# Side-chain swaps in a minibinder against TubG

The target was the bacterial protein TubG, and the binder was a 68-residue minibinder.

Target sequence: MFDATRYLERIGVSAGTPLAALHRAHLEAVPFENLDIHLKRPIRLDEAAFFEKVVLQRRGGFCYELNGLFARLLRTLGYRVTLLSARVASRPDGSAYGPDFDHLALLVEDASGRWLADVGFGECFLEPLRLDERGVQTQDGRGHRLVEDAEGLVVWREAASGDWKAQYVVSLIPRELGDFAAMCHHQQTSPESHFTQRRLCTRTTPDGRITLKEGALVVTSGGARHEQRLPDEAAWRAALTRHFGITLPSGG

Starting binder sequence: MEKFEKERDEIVEEFLEKYDEVMNKIKNSKNEATIRGYTFVMLPVLFDDLAEKLVEAYKRGIEDAKRQ

Predicted structure:
Amino acid sequence: MFDATRYLERIGVSAGTPLAALHRAHLEAVPFENLDIHLKRPIRLDEAAFFEKVVLQRRGGFCYELNGLFARLLRTLGYRVTLLSARVASRPDGSAYGPDFDHLALLVEDASGRWLADVGFGECFLEPLRLDERGVQTQDGRGHRLVEDAEGLVVWREAASGDWKAQYVVSLIPRELGDFAAMCHHQQTSPESHFTQRRLCTRTTPDGRITLKEGALVVTSGGARHEQRLPDEAAWRAALTRHFGITLPSGG
Amino acid sequence: MEKFEKERDEIVEEFLEKYDEVMNKIKNSKNEATIRGYTFVMLPVLFDDLAEKLVEAYKRGIEDAKRQ
Repeated sequence: MFDATRYLERIGVSAGTPLAALHRAHLEAVPFENLDIHLKRPIRLDEAAFFEKVVLQRRGGFCYELNGLFARLLRTLGYRVTLLSARVASRPDGSAYGPDFDHLALLVEDASGRWLADVGFGECFLEPLRLDERGVQTQDGRGHRLVEDAEGLVVWREAASGDWKAQYVVSLIPRELGDFAAMCHHQQTSPESHFTQRRLCTRTTPDGRITLKEGALVVTSGGARHEQRLPDEAAWRAALTRHFGITLPSGG
Repeated sequence: MEKFEKERDEIVEEFLEKYDEVMNKIKNSKNEATIRGYTFVMLPVLFDDLAEKLVEAYKRGIEDAKRQ
């Protein structure tokens, strides 16, 4: 059923690949996407379903699917992995956060320490962050910090401008996948949810990001940005196939 | 000059400016990730964008000819 070898092939790495490289490879290969919500296909919190969709069908998913599946891979490879609830920042200055279970992140433990891992937030850190480090952890020229405050342990990321932006606050209370079920249902059904409002498909590239949204494809590379306008559904679907390898069923 | 030919020339000129910028970034970079990003992600997007814009300009030219 679950097959670590096929997962590693899906993300283009070999057996024995270290955690940081696994994390980067997943982010480059597997997009963050909400397309099933717009296809009216219920998203179930089921590891077998995650594996079928992401590995066998070469789709992506949103945070519950991506981090749920990555947790299974890491456990199969011998890591101790704990699922964590996170509240997503609603303001970049760290003054407001969304509800519990809004995001699912990972605590990963190995011989070298405790790591925060996350392949399901969209745009965030590319390699796991040392959970116990409070100084700046720089990746590809971008700073990240874990700051304890009244809200909890907050993940901060340095923007290109040099400004620091709050991403989410993570709780270290161990969770099970089923604990996210109510919020996952909310995210896929509520008109208040970002995920029901517009299609999105995005992934990390070697030096930036490529994002397919309603009417446009946006790529950033080495600080450069290009936007391709997409005039109709056929163009949008062609871009999805060409740049993400996803072909959705016709008619719907 | 016909409307399509003017649009085509403008589209191609915009593409060539961006293409030259990307090629200069590749040429002047020693960073493998930057070279791979520009080569395998940015350039394909620029070529797809060029193709789409030319098709749209052609379709507009066809519709304009039908109205005459």

Every structure and effect on binding described here came from a structure prediction model, so each is presumably a fair guess and none is a measurement.

## Around TubG H226 and R242

The first variant, K18->N, was predicted to bind far worse than the starting design, which served as the reference (the best design so far, on which each variant was built). In the binder's first helix, K18 had rested against TubG H226. With asparagine there, the binder could not be placed confidently on the target. The shorter side chain probably lacked lysine's reach to the histidine ring.

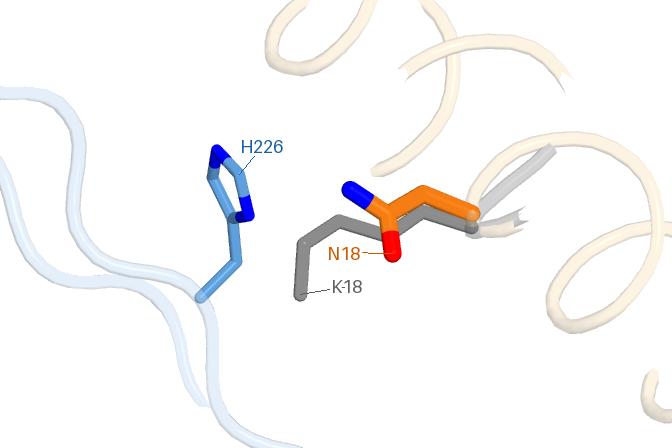
K18->N near TubG H226, with the variant laid onto the reference pose, the old side chain in gray, the new one in orange and the target residue in blue. The close-ups each come from a single predicted structure, whose polar contacts are dashed; the description keeps to bonds found in a majority of the models.

L46->S underperformed in silico. L46 had met the same TubG H226 from the binder's second helix, and the serine variant had no reliable pose. A small polar side chain plausibly left bare a part of the ring that leucine had covered.

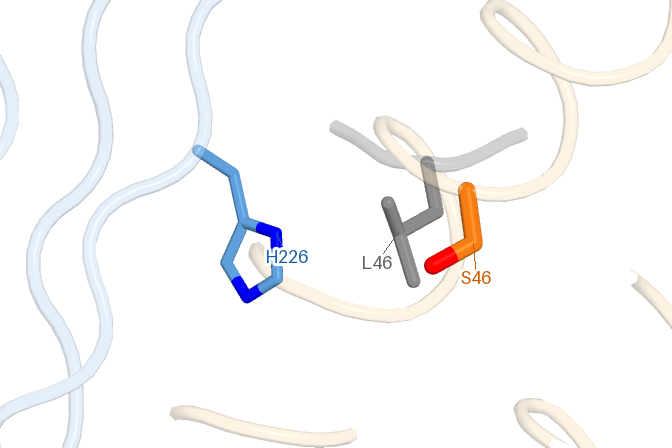
L46->S beside TubG H226.

D48->H was predicted to destabilize the complex severely. D48, also in the second helix, had formed a salt bridge with TubG R242, a hydrogen bond with TubG H243 and a backbone hydrogen bond with TubG Q228. No dependable pose emerged with histidine, suggesting that a bulkier, mostly neutral ring was a poor substitute for a carboxylate near the arginine.

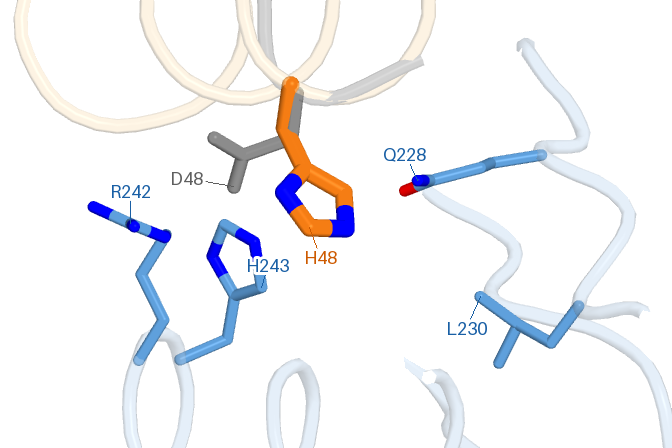
D48->H laid onto the reference pose, with TubG Q228, R242 and H243.

## Along the second helix, from TubG P206 to Q228

The triple swap A33->I/Y38->A/V41->L was far inferior by the score. In the reference, A33 touched TubG P206, and V41 sat against TubG T205 and I210. Y38 lay on TubG S221 and A224 and hydrogen-bonded to the backbone of that serine. The variant's placement was uncertain. Removing most of the side chain at position 38 may have hurt, but the three effects could not be separated.

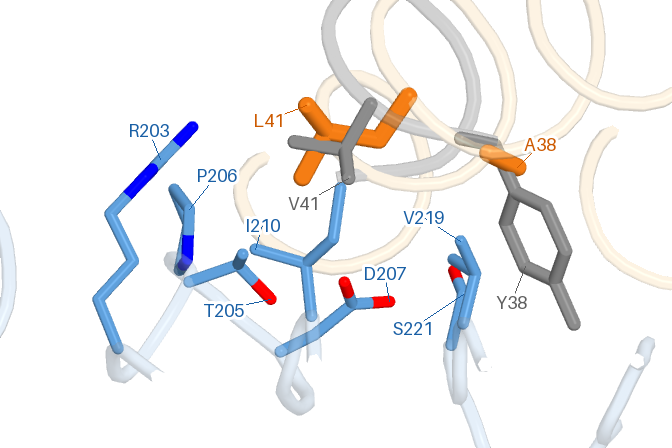
The Y38->A/V41->L swaps, with TubG T205, P206, I210, V219 and S221.

With V45->I, predicted binding became much worse. V45 had nestled against TubG L217, V219 and H243, and the isoleucine variant could not be positioned with confidence. Isoleucine is only one carbon larger and also hydrophobic, so the result suggested a snug site with little spare room.

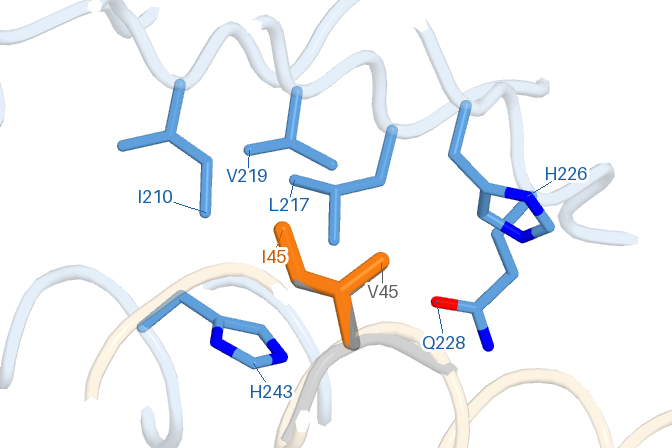
V45->I superimposed on the reference pose, among TubG L217, V219 and H243.

T34->Y/R36->Y/Y38->T underperformed by a wide margin in silico. T34 had only grazed TubG D207, R36 had leaned on TubG P206, and Y38 had covered TubG S221 and A224. The variant gave no trustworthy pose. Two new aromatic rings may have crowded the target's loop, or threonine may have been too small to stand in for Y38.

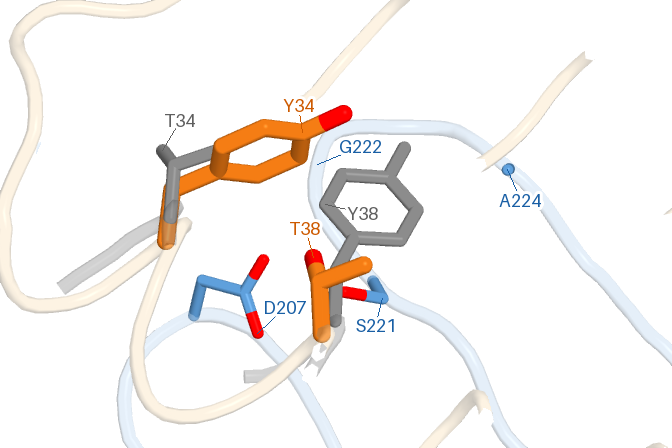
The T34->Y/Y38->T swaps laid onto the reference pose, near TubG D207, S221, G222 and A224.

D49->Y was predicted to be deleterious. The binder's aspartate had hydrogen-bonded to TubG H226 while resting against TubG Q228. With tyrosine the binding arrangement was unclear, perhaps because so long a side chain could not reproduce the short polar link.

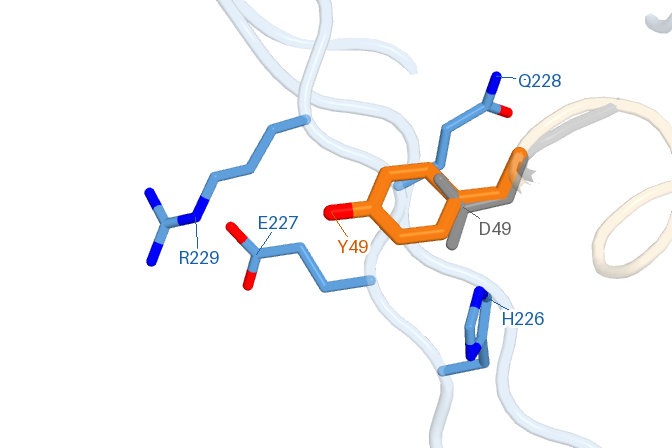
D49->Y overlaid on the reference pose, alongside TubG H226, E227, Q228 and R229.

The variant G37->Q/M42->I/L46->A was predicted to bind much worse. G37 had been at the fringe of TubG P206, D207 and S221. M42 had stretched across TubG V219, S221, A224 and H226, and L46 had touched that same histidine. No pose was convincing afterward. Shrinking L46 echoed the earlier serine swap, although losing methionine's reach or adding bulk at position 37 could also have contributed.

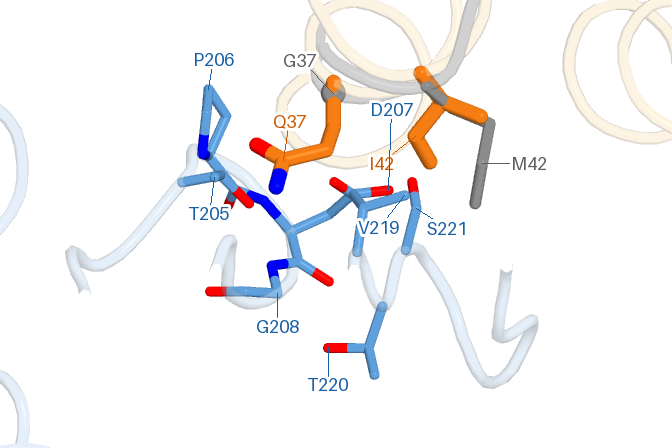
The G37->Q/M42->I swaps laid onto the reference pose, with TubG P206, D207, V219 and S221.

## The TubG loop from T205 to D207

G37->P was inferior by the score. Glycine had made only glancing contact with TubG P206, D207 and S221, and the proline variant lacked a well-defined pose. Proline cannot donate a backbone hydrogen bond, so it may have distorted the binder's second helix.

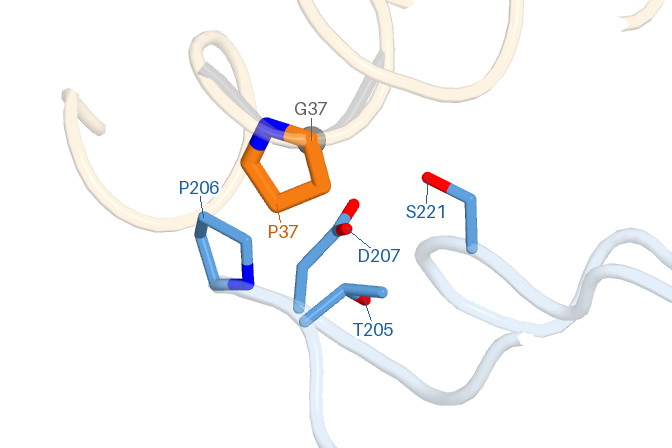
G37->P superimposed on the reference pose, next to TubG T205, P206, D207 and S221.

A33->E was predicted to destabilize the complex. Alanine's methyl group had lain against TubG P206, whereas glutamate left the binder's position in doubt. A larger, charged side chain was presumably a poorer partner for the nonpolar proline ring.

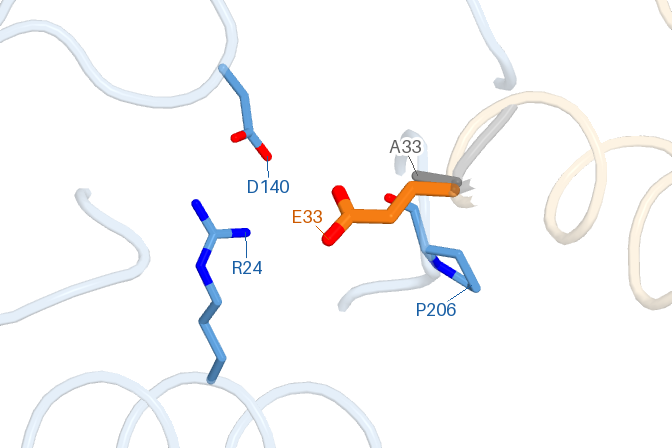
A33->E laid onto the reference pose, with TubG R24, D140 and P206.

G37->Y was predicted to be roughly neutral, so the starting design remained the reference. Where glycine had hardly reached the target, tyrosine pressed against TubG T205, P206 and D207 and hydrogen-bonded to the aspartate. The binder also adopted a different pose, which may have offset whatever those contacts offered.

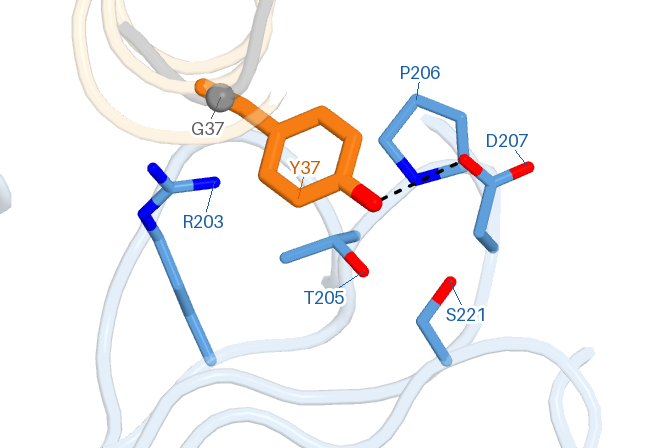
G37->Y with the old binder laid onto the new pose, near TubG T205, P206 and D207.

## Near TubG P231 and R242

E52->M outperformed the starting design in silico and became the new reference. Farther along the binder's second helix, E52 had only brushed TubG Q228 and A235. Methionine settled against TubG L230 and P231, and its flexible, nonpolar side chain probably suited these hydrophobic neighbors better than a carboxylate did.

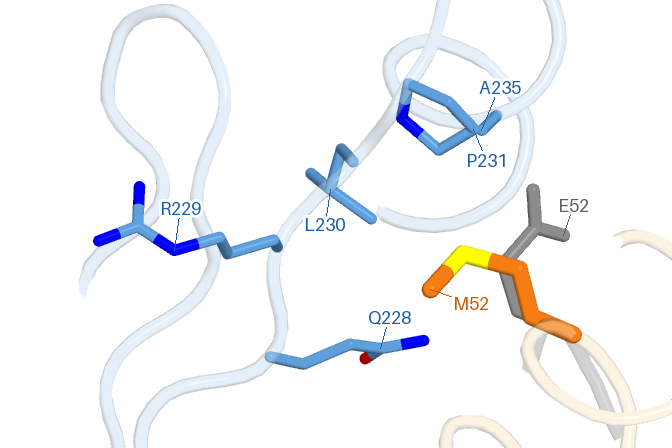
E52->M with TubG Q228, L230, P231 and A235.

On that background, D48->N was predicted to be strongly deleterious. D48 had still held its salt bridge to TubG R242 and its hydrogen bond to TubG H243, while the variant could not be placed reliably. Asparagine is nearly the same size and shape as aspartate, so the comparison pointed to the negative charge as the important property.

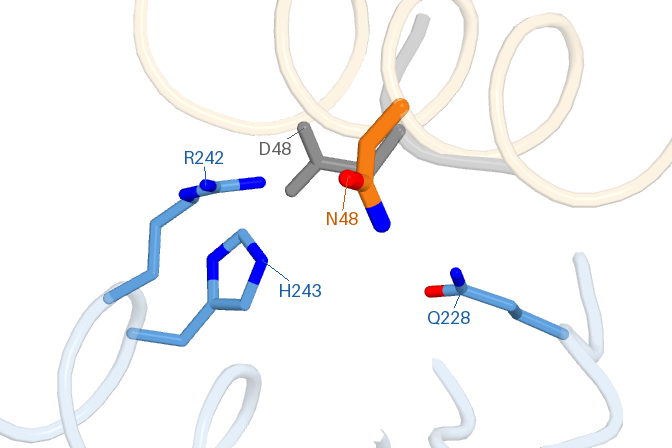
D48->N overlaid on the reference pose, beside TubG Q228, R242 and H243.

## Between TubG D207 and S221

G37->Y, now in the presence of M52, was predicted to bind worse than the reference and was not kept. Tyrosine again replaced glycine's faint contacts with packing against TubG T205, P206 and D207 and a hydrogen bond to the aspartate, and again the pose changed. These contacts did not explain why the same swap fared differently on the two backgrounds.

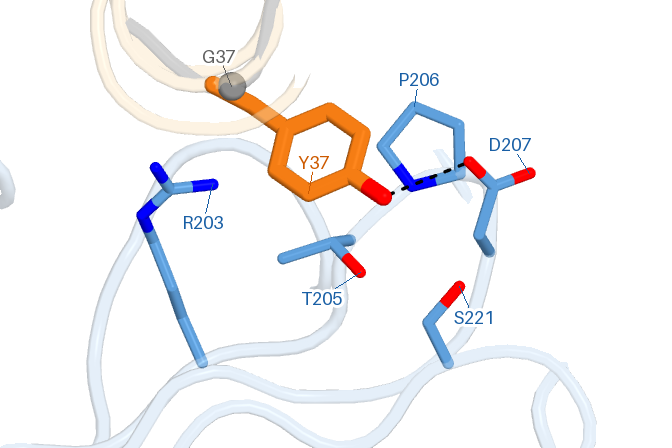
G37->Y near TubG T205, P206, D207 and S221, with the old binder superimposed on the new pose.

Y38->L was predicted to stabilize the complex and joined M52 in the reference. Tyrosine had lain on TubG S221 and A224, with a hydrogen bond to the serine's backbone. Leucine fitted against TubG S221 and G222 and used its own backbone to hydrogen-bond to the serine. In the binder's first helix, K25 also gained a hydrogen bond to the backbone of TubG G222. A more compact hydrophobic side chain may have let this turn of the target sit closer to both helices.

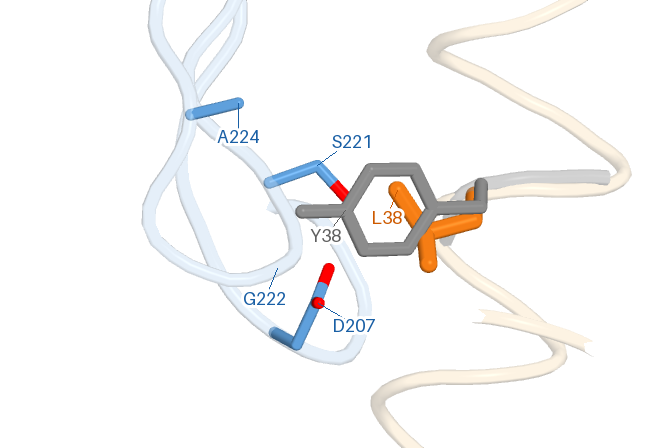
Y38->L with TubG D207, S221, G222 and A224.

## Across the TubG strands bearing V219 and H226

L46->Y was inferior to the updated reference by the score, so leucine stayed. Tyrosine still contacted TubG H226, but the binder's K18 and D49 lost their hydrogen bonds to that histidine, and its E56 lost contact with TubG P231. The rigid ring seemed to preserve its own contact at the expense of others.

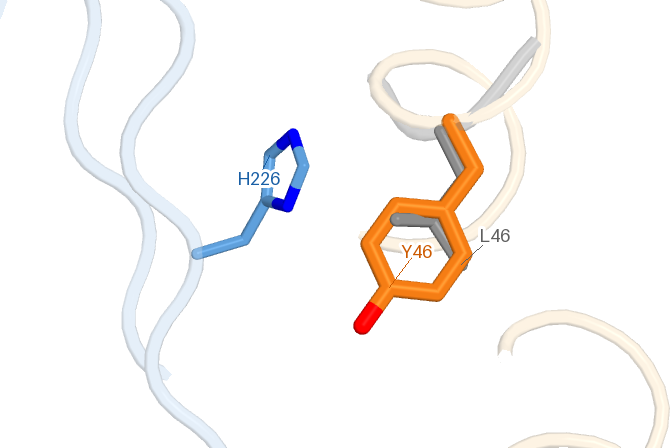
L46->Y beside TubG H226.

V41->L/L46->M/D48->E was predicted to bind better, and all three swaps were carried forward. Binder position 41 shifted its contact from TubG T205 and I210 to TubG V219. M46 stayed against TubG H226, and E48 kept the salt bridge to TubG R242 without aspartate's close packing. Elsewhere, M42 gained contact with TubG T220, while R36 parted from TubG P206, L38 from TubG G222 and M52 from TubG L230.

No single swap could be credited, and this mix of gained and lost contacts gave no clear explanation. Each swap did preserve its position's hydrophobic or acidic character. V41->L had also appeared in a much poorer triple variant, which showed how little a combined result said about any one member.

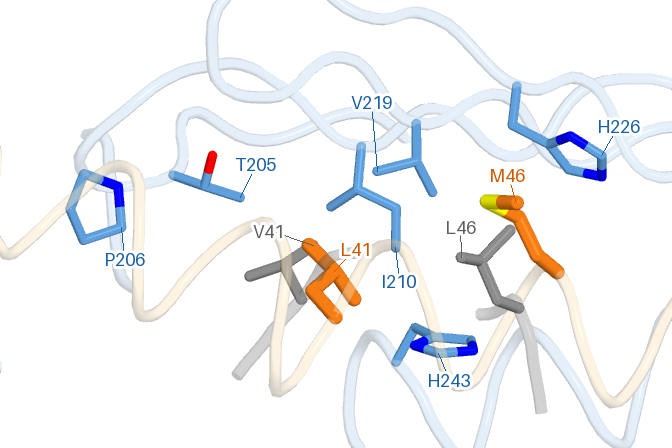
The V41->L/L46->M swaps, with TubG T205, I210, V219 and H226.

K25->L/E48->D was superior by the score and was adopted. K25 had by then been resting on TubG A224, whereas leucine only skimmed TubG G222 and A224. The restored aspartate at binder position 48 hydrogen-bonded to TubG Q228, replacing glutamate's salt bridge to TubG R242. The contacts did not readily account for the gain, and neither swap was tested alone.

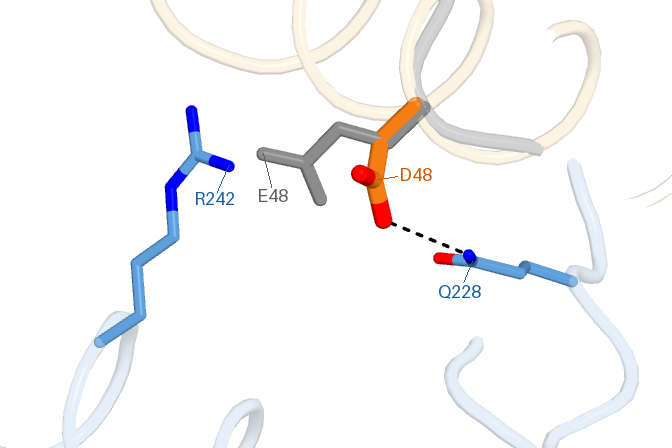
The E48->D swap, with TubG Q228 and R242.

## The interface as a whole

That last variant was the best overall and was predicted to bind far better than the starting design. It differed from the start by K25->L/Y38->L/V41->L/L46->M/E52->M, and its interface was modelled with confidence.

Final binder sequence: MEKFEKERDEIVEEFLEKYDEVMNLIKNSKNEATIRGLTFLMLPVMFDDLAMKLVEAYKRGIEDAKRQ

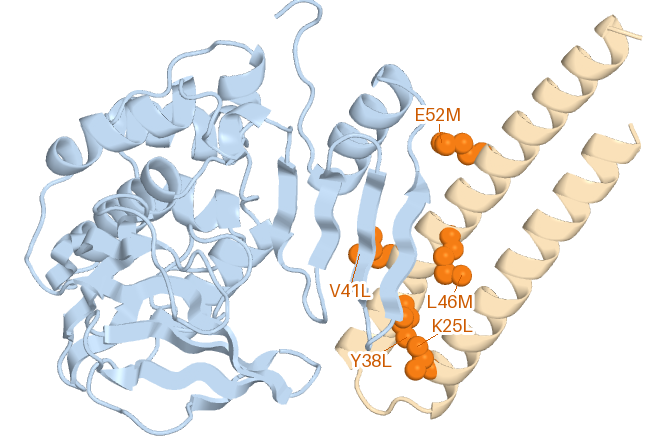
The whole final complex, with TubG in pale blue, the binder in pale orange and the side chains that differ from the start as orange spheres.

The predictions favored a second helix that laid small and medium-sized nonpolar side chains along the target's strands. M42 spanned TubG V219 to S221 and A224 to H226, L41 met TubG V219, and V45 fitted against TubG L217 and V219. On either side, single swaps supported leucine at binder position 38, against TubG S221, and methionine at 52, against TubG P231. Around TubG H226, the preferred binder residues were lysine at 18, leucine or methionine at 46, and a hydrogen-bonding aspartate at 49. Binder position 48 favored an acidic side chain, although the final pose paired it with TubG Q228 and lacked the salt bridge.

The predictions disfavored removing that charge, enlarging V45 even to isoleucine, shortening K18 to asparagine, and placing serine or tyrosine at 46 or tyrosine at 49. Near TubG P206, they favored keeping the binder small, with alanine at 33 and glycine at 37, where even a tyrosine that made new contacts brought no predicted benefit.